A proline sits near the very start of the target chain, at the head of a helix, with threonines and aliphatic side chains around it. The target is an HD domain-containing protein from Herbaspirillum huttiense, possibly just one domain of it, and its partner here was a 69-residue minibinder. Every structure and outcome that follows was computed, and none was measured.

Target sequence: MTLPTAILIALFVHENDKDLGGAPYILHVLSVMLGVKTVDEMIVAVLHDAMEHGGVEVMIYLLISKGCGLHIIEALLAITRCEDESYGEYISRCGANRIARTVKLADLGHNLDIGRISNPTPEDRRRLAKYQKANRKLLAYEA

Starting binder: MSEEEKLKLYFEVFSIIKDILKGLSRGESIEDKIEELKRLWEEVEKKGDEELAEFIDVFLERVRRKERR

The predicted pose of the binder on its target:
């Protein structure tokens, strides 16, 4: 599977999705994709929320039909939070997969950049602190 | 084409595509970005990446249809 194909899938999956600020969700996944360094990382980045929004089973079938490698599917599963999973458990699972770890670091970096606002609410501060903690935990996996 | 050349081309193309989509969502002018993407499309064709060239062509047609609305 190629990057252009992955982006077409993301455009379809996120066609009607908005981020918290009301912007088209595709802009978020493209921003994360542009923050990574390999084609495999770009594919995982642009698709990193596709299973959550489009359904895990449906997305696995679609990705296999497009010739997606097993290592990409494994990274996408690793970066997709399970229902019974705490955020800390989820971050640990991302950390254990090299591609998912790299993509999640880019995702958190993007969220931390847009979270630098003049007048953060207490909720904004709690969310940013959660992201900073997750970022530090993922960076520790490099060792 | 080398992996580094492909990555550079992907980064250039999809940075512009992101800017176009952002401009469309905000009602901002995208004409300069469209022209830049058309110039990159010529480079992509010259380098023989047929799939990326087709992606750009389809994307530009969809943007043109939205502008007509």
């Amino acid at each position: 599977m190629t990057l252009p194909t992955a982006i077409l899938i993301a455009l379809f999956v996120h066609e009607n999705d908005k981020d918290l600020g009301g912007a088209p969700y595709i802009l978020h996944v493209l921003s994360v994709m542009l923050g990574v360094k390999t084609v495999d990382e770009m594919i995982v980045a642009v698709l990193h929320d596709a299973m959550e929004h489009g359904g895990v089973e449906v997305m696995i079938y679609l990705l296999i039909s497009k010739g997606c490698g097993l290592h990409i599917i494994e990274a996408l599963l690793a970066i997709t939070r399970c229902e019974d999973e705490s955020y800390g458990e989820y971050i640990s699972r991302c950390g254990a997969n090299r591609i998912a770890r790299t993509v999640k670091l880019a995702d958190l970096g993007h969220n931390l950049d847009i979270g630098r606002i003049s007048n953060p609410t207490p909720e904004d501060r709690r969310r940013l602190a959660k992201y900073q903690k997750a970022n530090r935990k993922l960076l520790a996996y490099e060792a | 084409m080398s992996e580094e050349e492909k990555l550079k081309l992907y980064f250039e193309v999809f940075s512009i595509i992101k800017d176009i989509l952002k401009g469309l969502s905000r009602g901002e002018s995208i004409e300069d970005k469209i022209e830049e993407l058309k110039r990159l499309w010529e480079e992509v064709e010259k380098k023989g990446d047929e799939e990326l060239a087709e992606f750009i062509d389809v994307f530009l047609e969809r943007v043109r249809r939205k502008e007509r609305r």

That proline was P4, and in the starting model the binder gathered around it, with Y10 from helix 1 and E51, L52 and F55 from helix 3. The binder's first helix also ran across a largely nonpolar stretch of the target, from V39 and M42 past L34 and L30 to L27 and P24. Each variant was made by mutating the binder in the best design so far.

We began with E35→R, which basically pushed predicted binding nowhere. This position in helix 2 had no lasting contact with the target as either glutamate or arginine, so the charge reversal had little to act on. The starting design stayed.

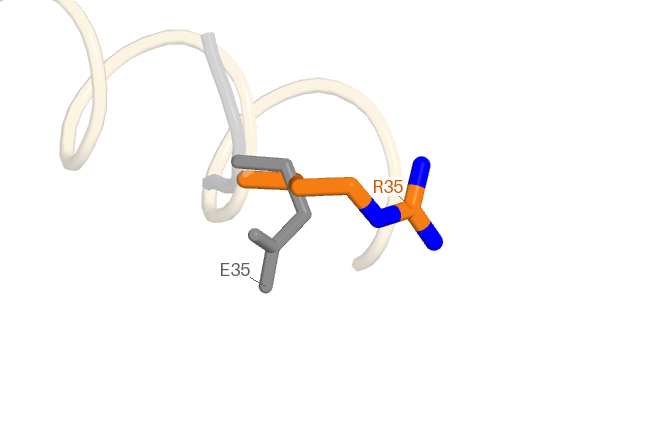
The binder's E35→R, with no target residue near enough to draw; in close-ups the old side chain is gray, the new one orange and target residues blue. Only one of the repeated predictions is pictured each time, with dashes for its possible hydrogen bonds; the description keeps to bonds found in a majority of the models.

In the model, E51→M appeared to leave the binder far worse at binding. The glutamate had hydrogen-bonded to the target's T2 and T5 while resting against T2 and P4. With methionine, the binder could not be placed reliably. Methionine has no carboxylate to offer those threonines, which suggests that the polar contacts helped anchor helix 3.

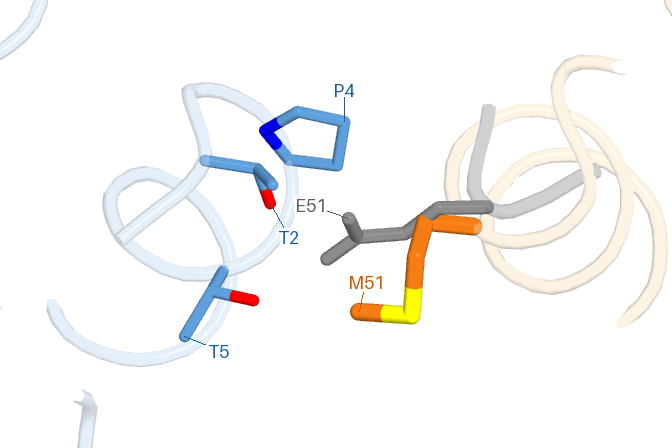
The binder's E51→M with target T2, P4 and T5.

Next came F11→R in helix 1, which outperformed the best design so far in predicted binding. The phenylalanine had simply leaned on the target's L34. Arginine hydrogen-bonded to the backbone of target L34 and V36 and packed against M42, while binder F14 picked up a contact with P4. Where a helix gives way to a loop, backbone carbonyls are often left free, and arginine's long reach and donor groups probably suited that spot. R11 was carried forward.

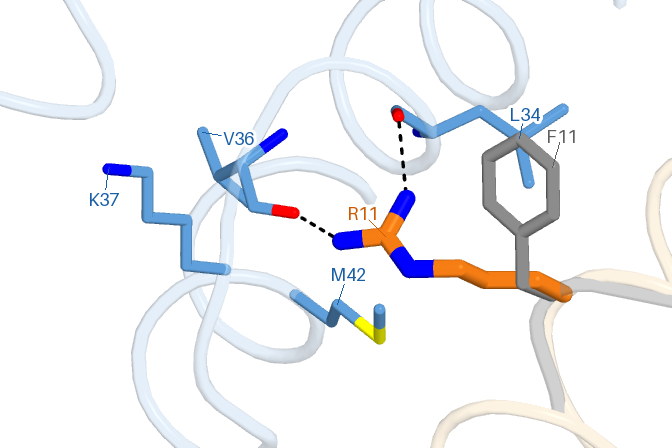
The binder's F11→R with target L34, V36, K37 and M42.

K22→R came out as neutral for predicted affinity. Further along helix 1, lysine and arginine both lay against the target's L27. Each has a long aliphatic stem, which may be all that this leucine needed. The binder kept its lysine.

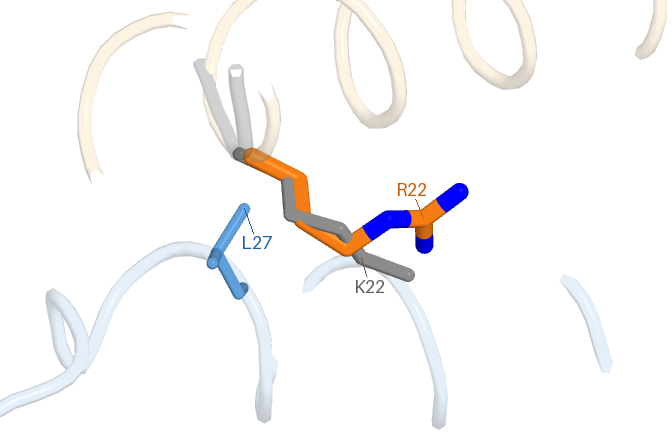
The binder's K22→R with target L27.

With I16→V, the modelled complex held about as tightly as the best design so far. Neither side chain at this helix 1 position made steady contact with the target, so trimming one carbon changed nothing evident at the interface. It was not adopted.

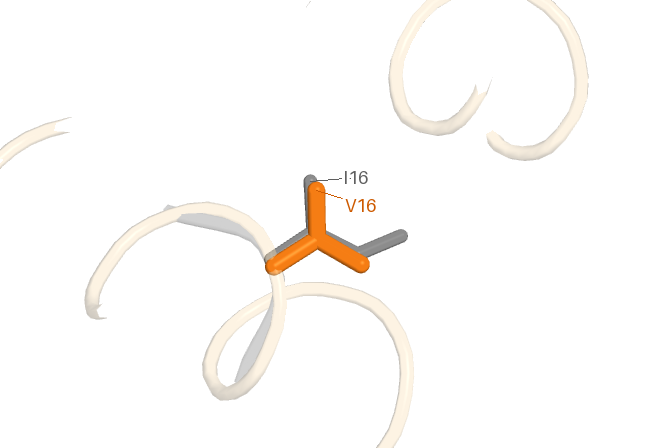
The binder's I16→V, with no target residue near enough to draw.

Carrying S15→G/I16→V, the binder again formed a predicted interaction that roughly matched the best design so far. Position 15 only grazed the target's L34, as serine or as glycine, and position 16 remained out of contact. Glycine tends to destabilize helices, but no cost was apparent here. The pair was set aside.

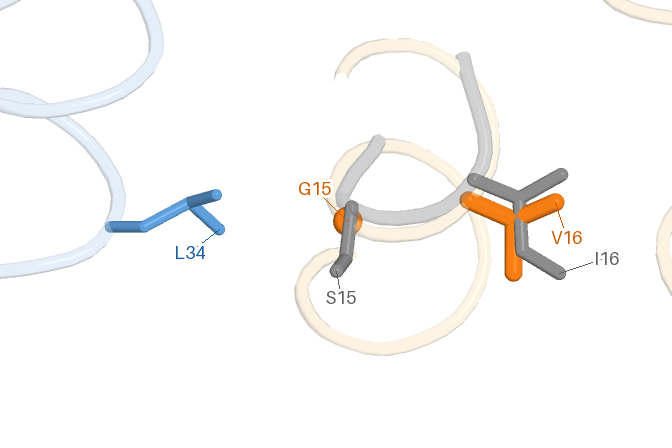
The binder's S15→G/I16→V with target L34.

Y10→E/L52→F pushed predicted binding sharply downward. The tyrosine had covered the target's L3, P4 and V39, while L52 in helix 3 had by now only brushed P4. The variant gave no dependable bound structure. A charge on a nonpolar patch could explain that, as could a bulky ring beside the proline, and the two mutations cannot be told apart.

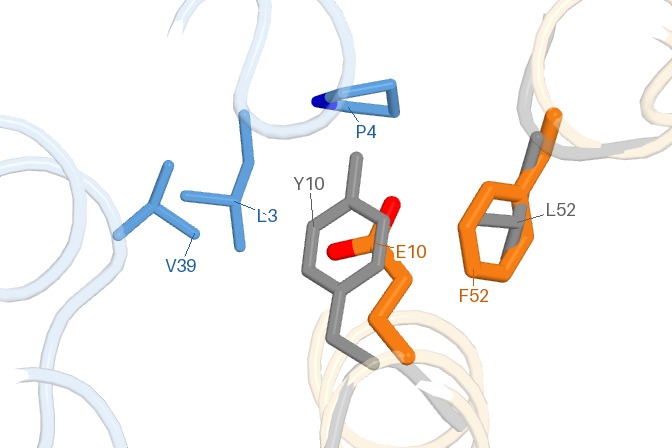
The binder's Y10→E/L52→F with target L3, P4 and V39.

L7→M appeared to make the modelled binder worse at binding. Methionine, early in helix 1, met the same target residues as leucine had: T38, V39 and M42. Its neighbours suffered, however, with binder Y10 losing V39 and binder R11 losing M42. The longer, more flexible chain may have disturbed the fit around it, and leucine stayed.

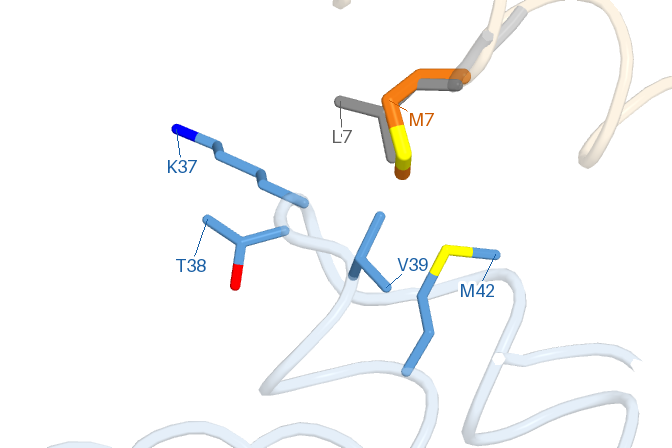
The binder's L7→M with target K37, T38, V39 and M42.

The pair Y10→L/K22→R fell far short of the best design so far in predicted binding. Leucine kept the target's L3 but no longer reached P4 or V39, while R22 lay on L27 as lysine had. Binder L7 also lost T38, and binder E51 lost P4. Since K22→R alone had been neutral, the likely cause was Y10→L. Being hydrophobic was apparently not enough without the ring's breadth.

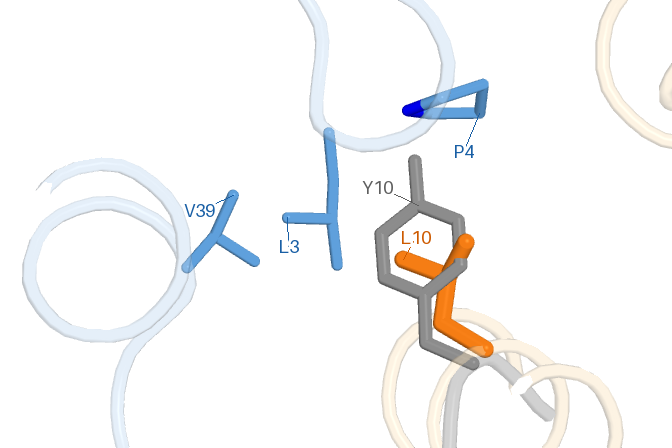
The binder's Y10→L with target L3, P4 and V39.

L7→W/F14→W proved strongly affinity-reducing in the prediction. Binder L7 had sat against the target's T38, V39 and M42, and F14, midway along helix 1, against L3, P4, I7 and M33. With both tryptophans, no convincing complex emerged. Crowding of already well-filled sites is plausible, though neither mutation was tested alone.

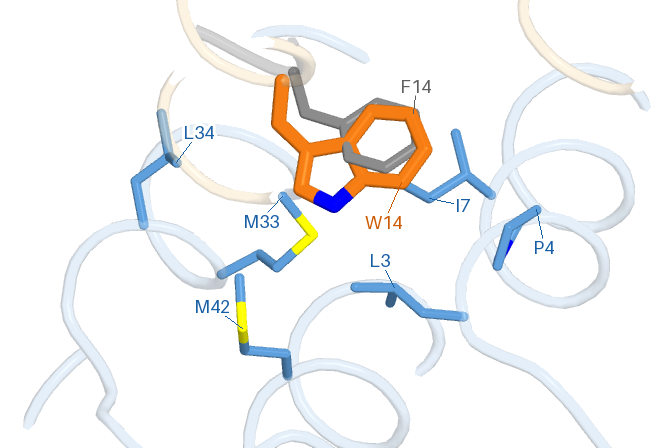
The binder's F14→W with target L3, P4, I7, M33, L34 and M42.

The Y10→R/F55→L variant was predicted to bind far less tightly than the best design so far. It removed both the ring over the target's L3, P4 and V39 and the helix 3 ring over P4, I7 and L8, and the binder's placement became uncertain. Losing aromatic cover on either side of the proline probably mattered, but the blame cannot be divided.

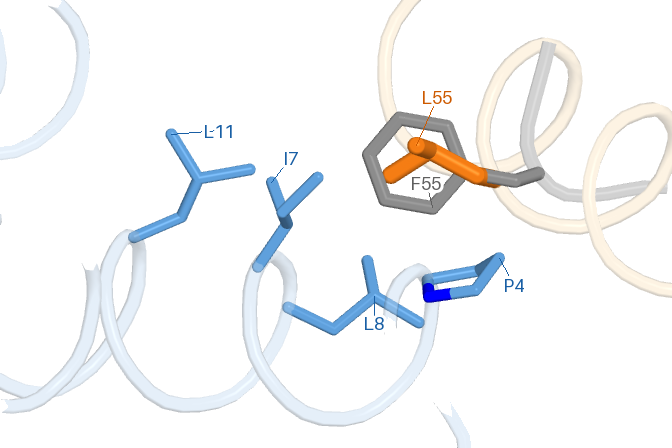
The binder's F55→L with target P4, I7, L8 and L11.

With E3→M/E51→D, the computed interaction was much weaker. Binder position 3, at the start of helix 1, merely skimmed the target's V39 before and after. Aspartate kept the charge at 51 but lost the hydrogen bonds to T2 and T5, and only grazed T2 and P4. Binder L7 lost T38, and new packing of L52 on P4 and F55 on target L11 did not compensate. Although the mutations came together, this and E51→M suggest that position 51 needed both glutamate's carboxylate and its length.

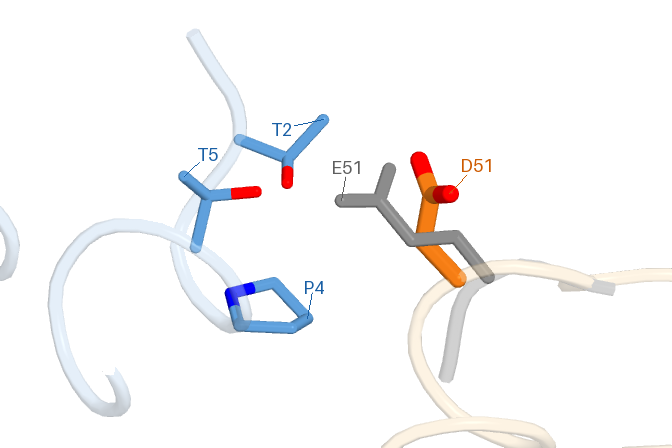
The binder's E51→D with target T2, P4 and T5.

R11→Y/F14→M drove predicted binding steeply down. It took away the arginine that bonded to the backbone of target L34 and V36, along with the ring seated among L3, P4, I7 and M33. No trustworthy arrangement of the complex remained, and either loss, or both, could have been responsible.

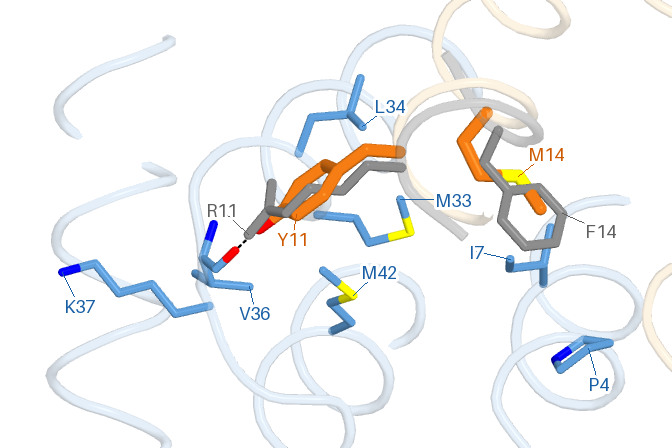
The binder's R11→Y/F14→M with target P4, I7, M33, L34, V36, K37 and M42.

In the model, E3→R/I17→V left the binder better at binding. The mutated helix 1 residues did little directly: R3 gave up glutamate's faint touch on the target's V39, and V17 just reached L30, where isoleucine had made no steady contact. In helix 3, however, L52 packed on P4, F55 extended to target L11, and R62 hydrogen-bonded to that leucine's backbone. Meanwhile, binder L7 lost T38 and E51 lost P4. The binder may have settled a little differently, but the contacts do not show why, or which mutation was responsible. Both were carried forward.

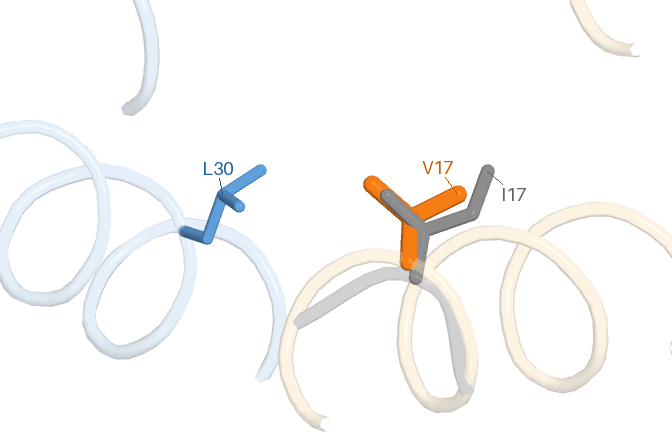
The binder's I17→V with target L30.

On that new background, K6→R/K22→R about equalled the best design so far in predicted binding. Binder position 6 in helix 1 stayed clear of the target, and position 22 kept its contact with L27. Both swaps preserved charge, and neither was kept.

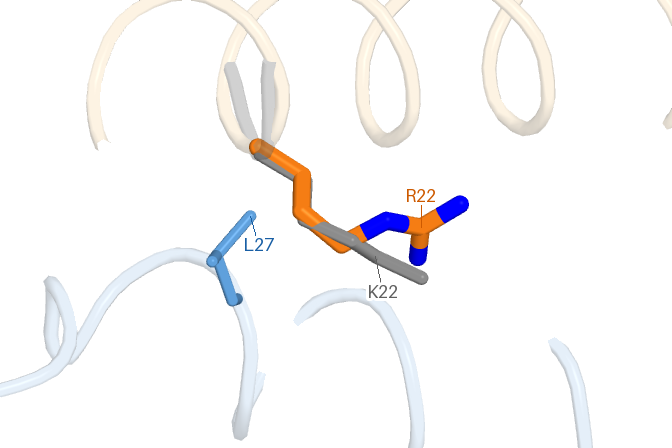
The binder's K22→R, from K6→R/K22→R, with target L27.

K22→R/E31→D also came out neutral for predicted affinity. R22 once more rested on the target's L27, and binder position 31 in helix 2 made no persistent contact as either acid. The best design so far stood.

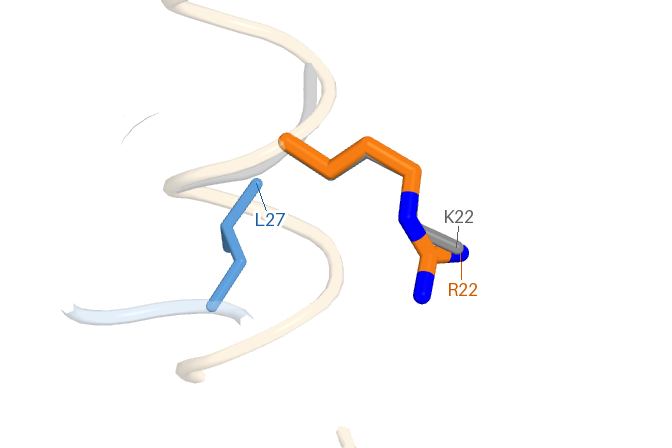
The binder's K22→R, from K22→R/E31→D, with target L27.

The overall best was therefore E3→R/F11→R/I17→V, with a confidently modelled interface and better predicted binding than the start.

Final binder: MSREEKLKLYREVFSIVKDILKGLSRGESIEDKIEELKRLWEEVEKKGDEELAEFIDVFLERVRRKERR

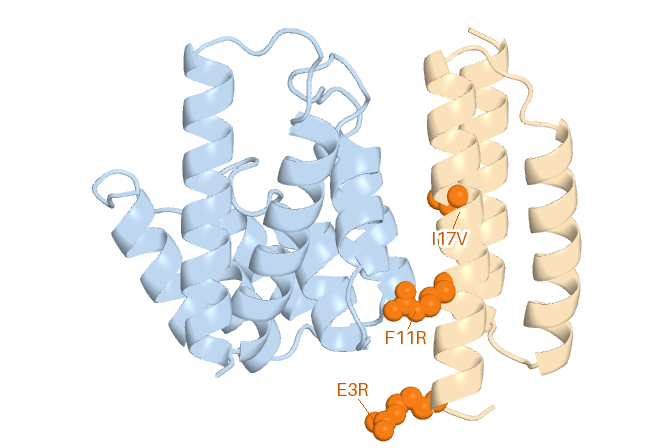
The final complex, with the target pale blue, the binder pale orange and the side chains that differ from the start as orange spheres.

So what did this target want? The predictions favored aromatic cover around its P4, with binder Y10 over L3 and V39, F14 reaching I7 and M33, and F55 along I7, L8 and L11, although F14 and F55 were only ever changed alongside other residues. They favored leucine at binder position 7 against V39 and M42. They also favored polar groups with enough reach: glutamate at 51 for the target's T2 and T5, and arginine at 11 for the backbone of L34 and V36.

In the final model, binder R62 added a backbone hydrogen bond to target L11 and a salt bridge to E15, K18 hydrogen-bonded to target S31, and L21 packed on target I26, but none of these was tested by mutation. R3 and V17 were favored as a pair, while the swaps tried at binder positions 6, 15, 16, 22, 31 and 35 made little difference. The predictions argued against shortening E51 or removing its carboxylate, trading the rings near the proline for smaller or charged side chains, and putting methionine at 7 or tryptophans at 7 and 14 together.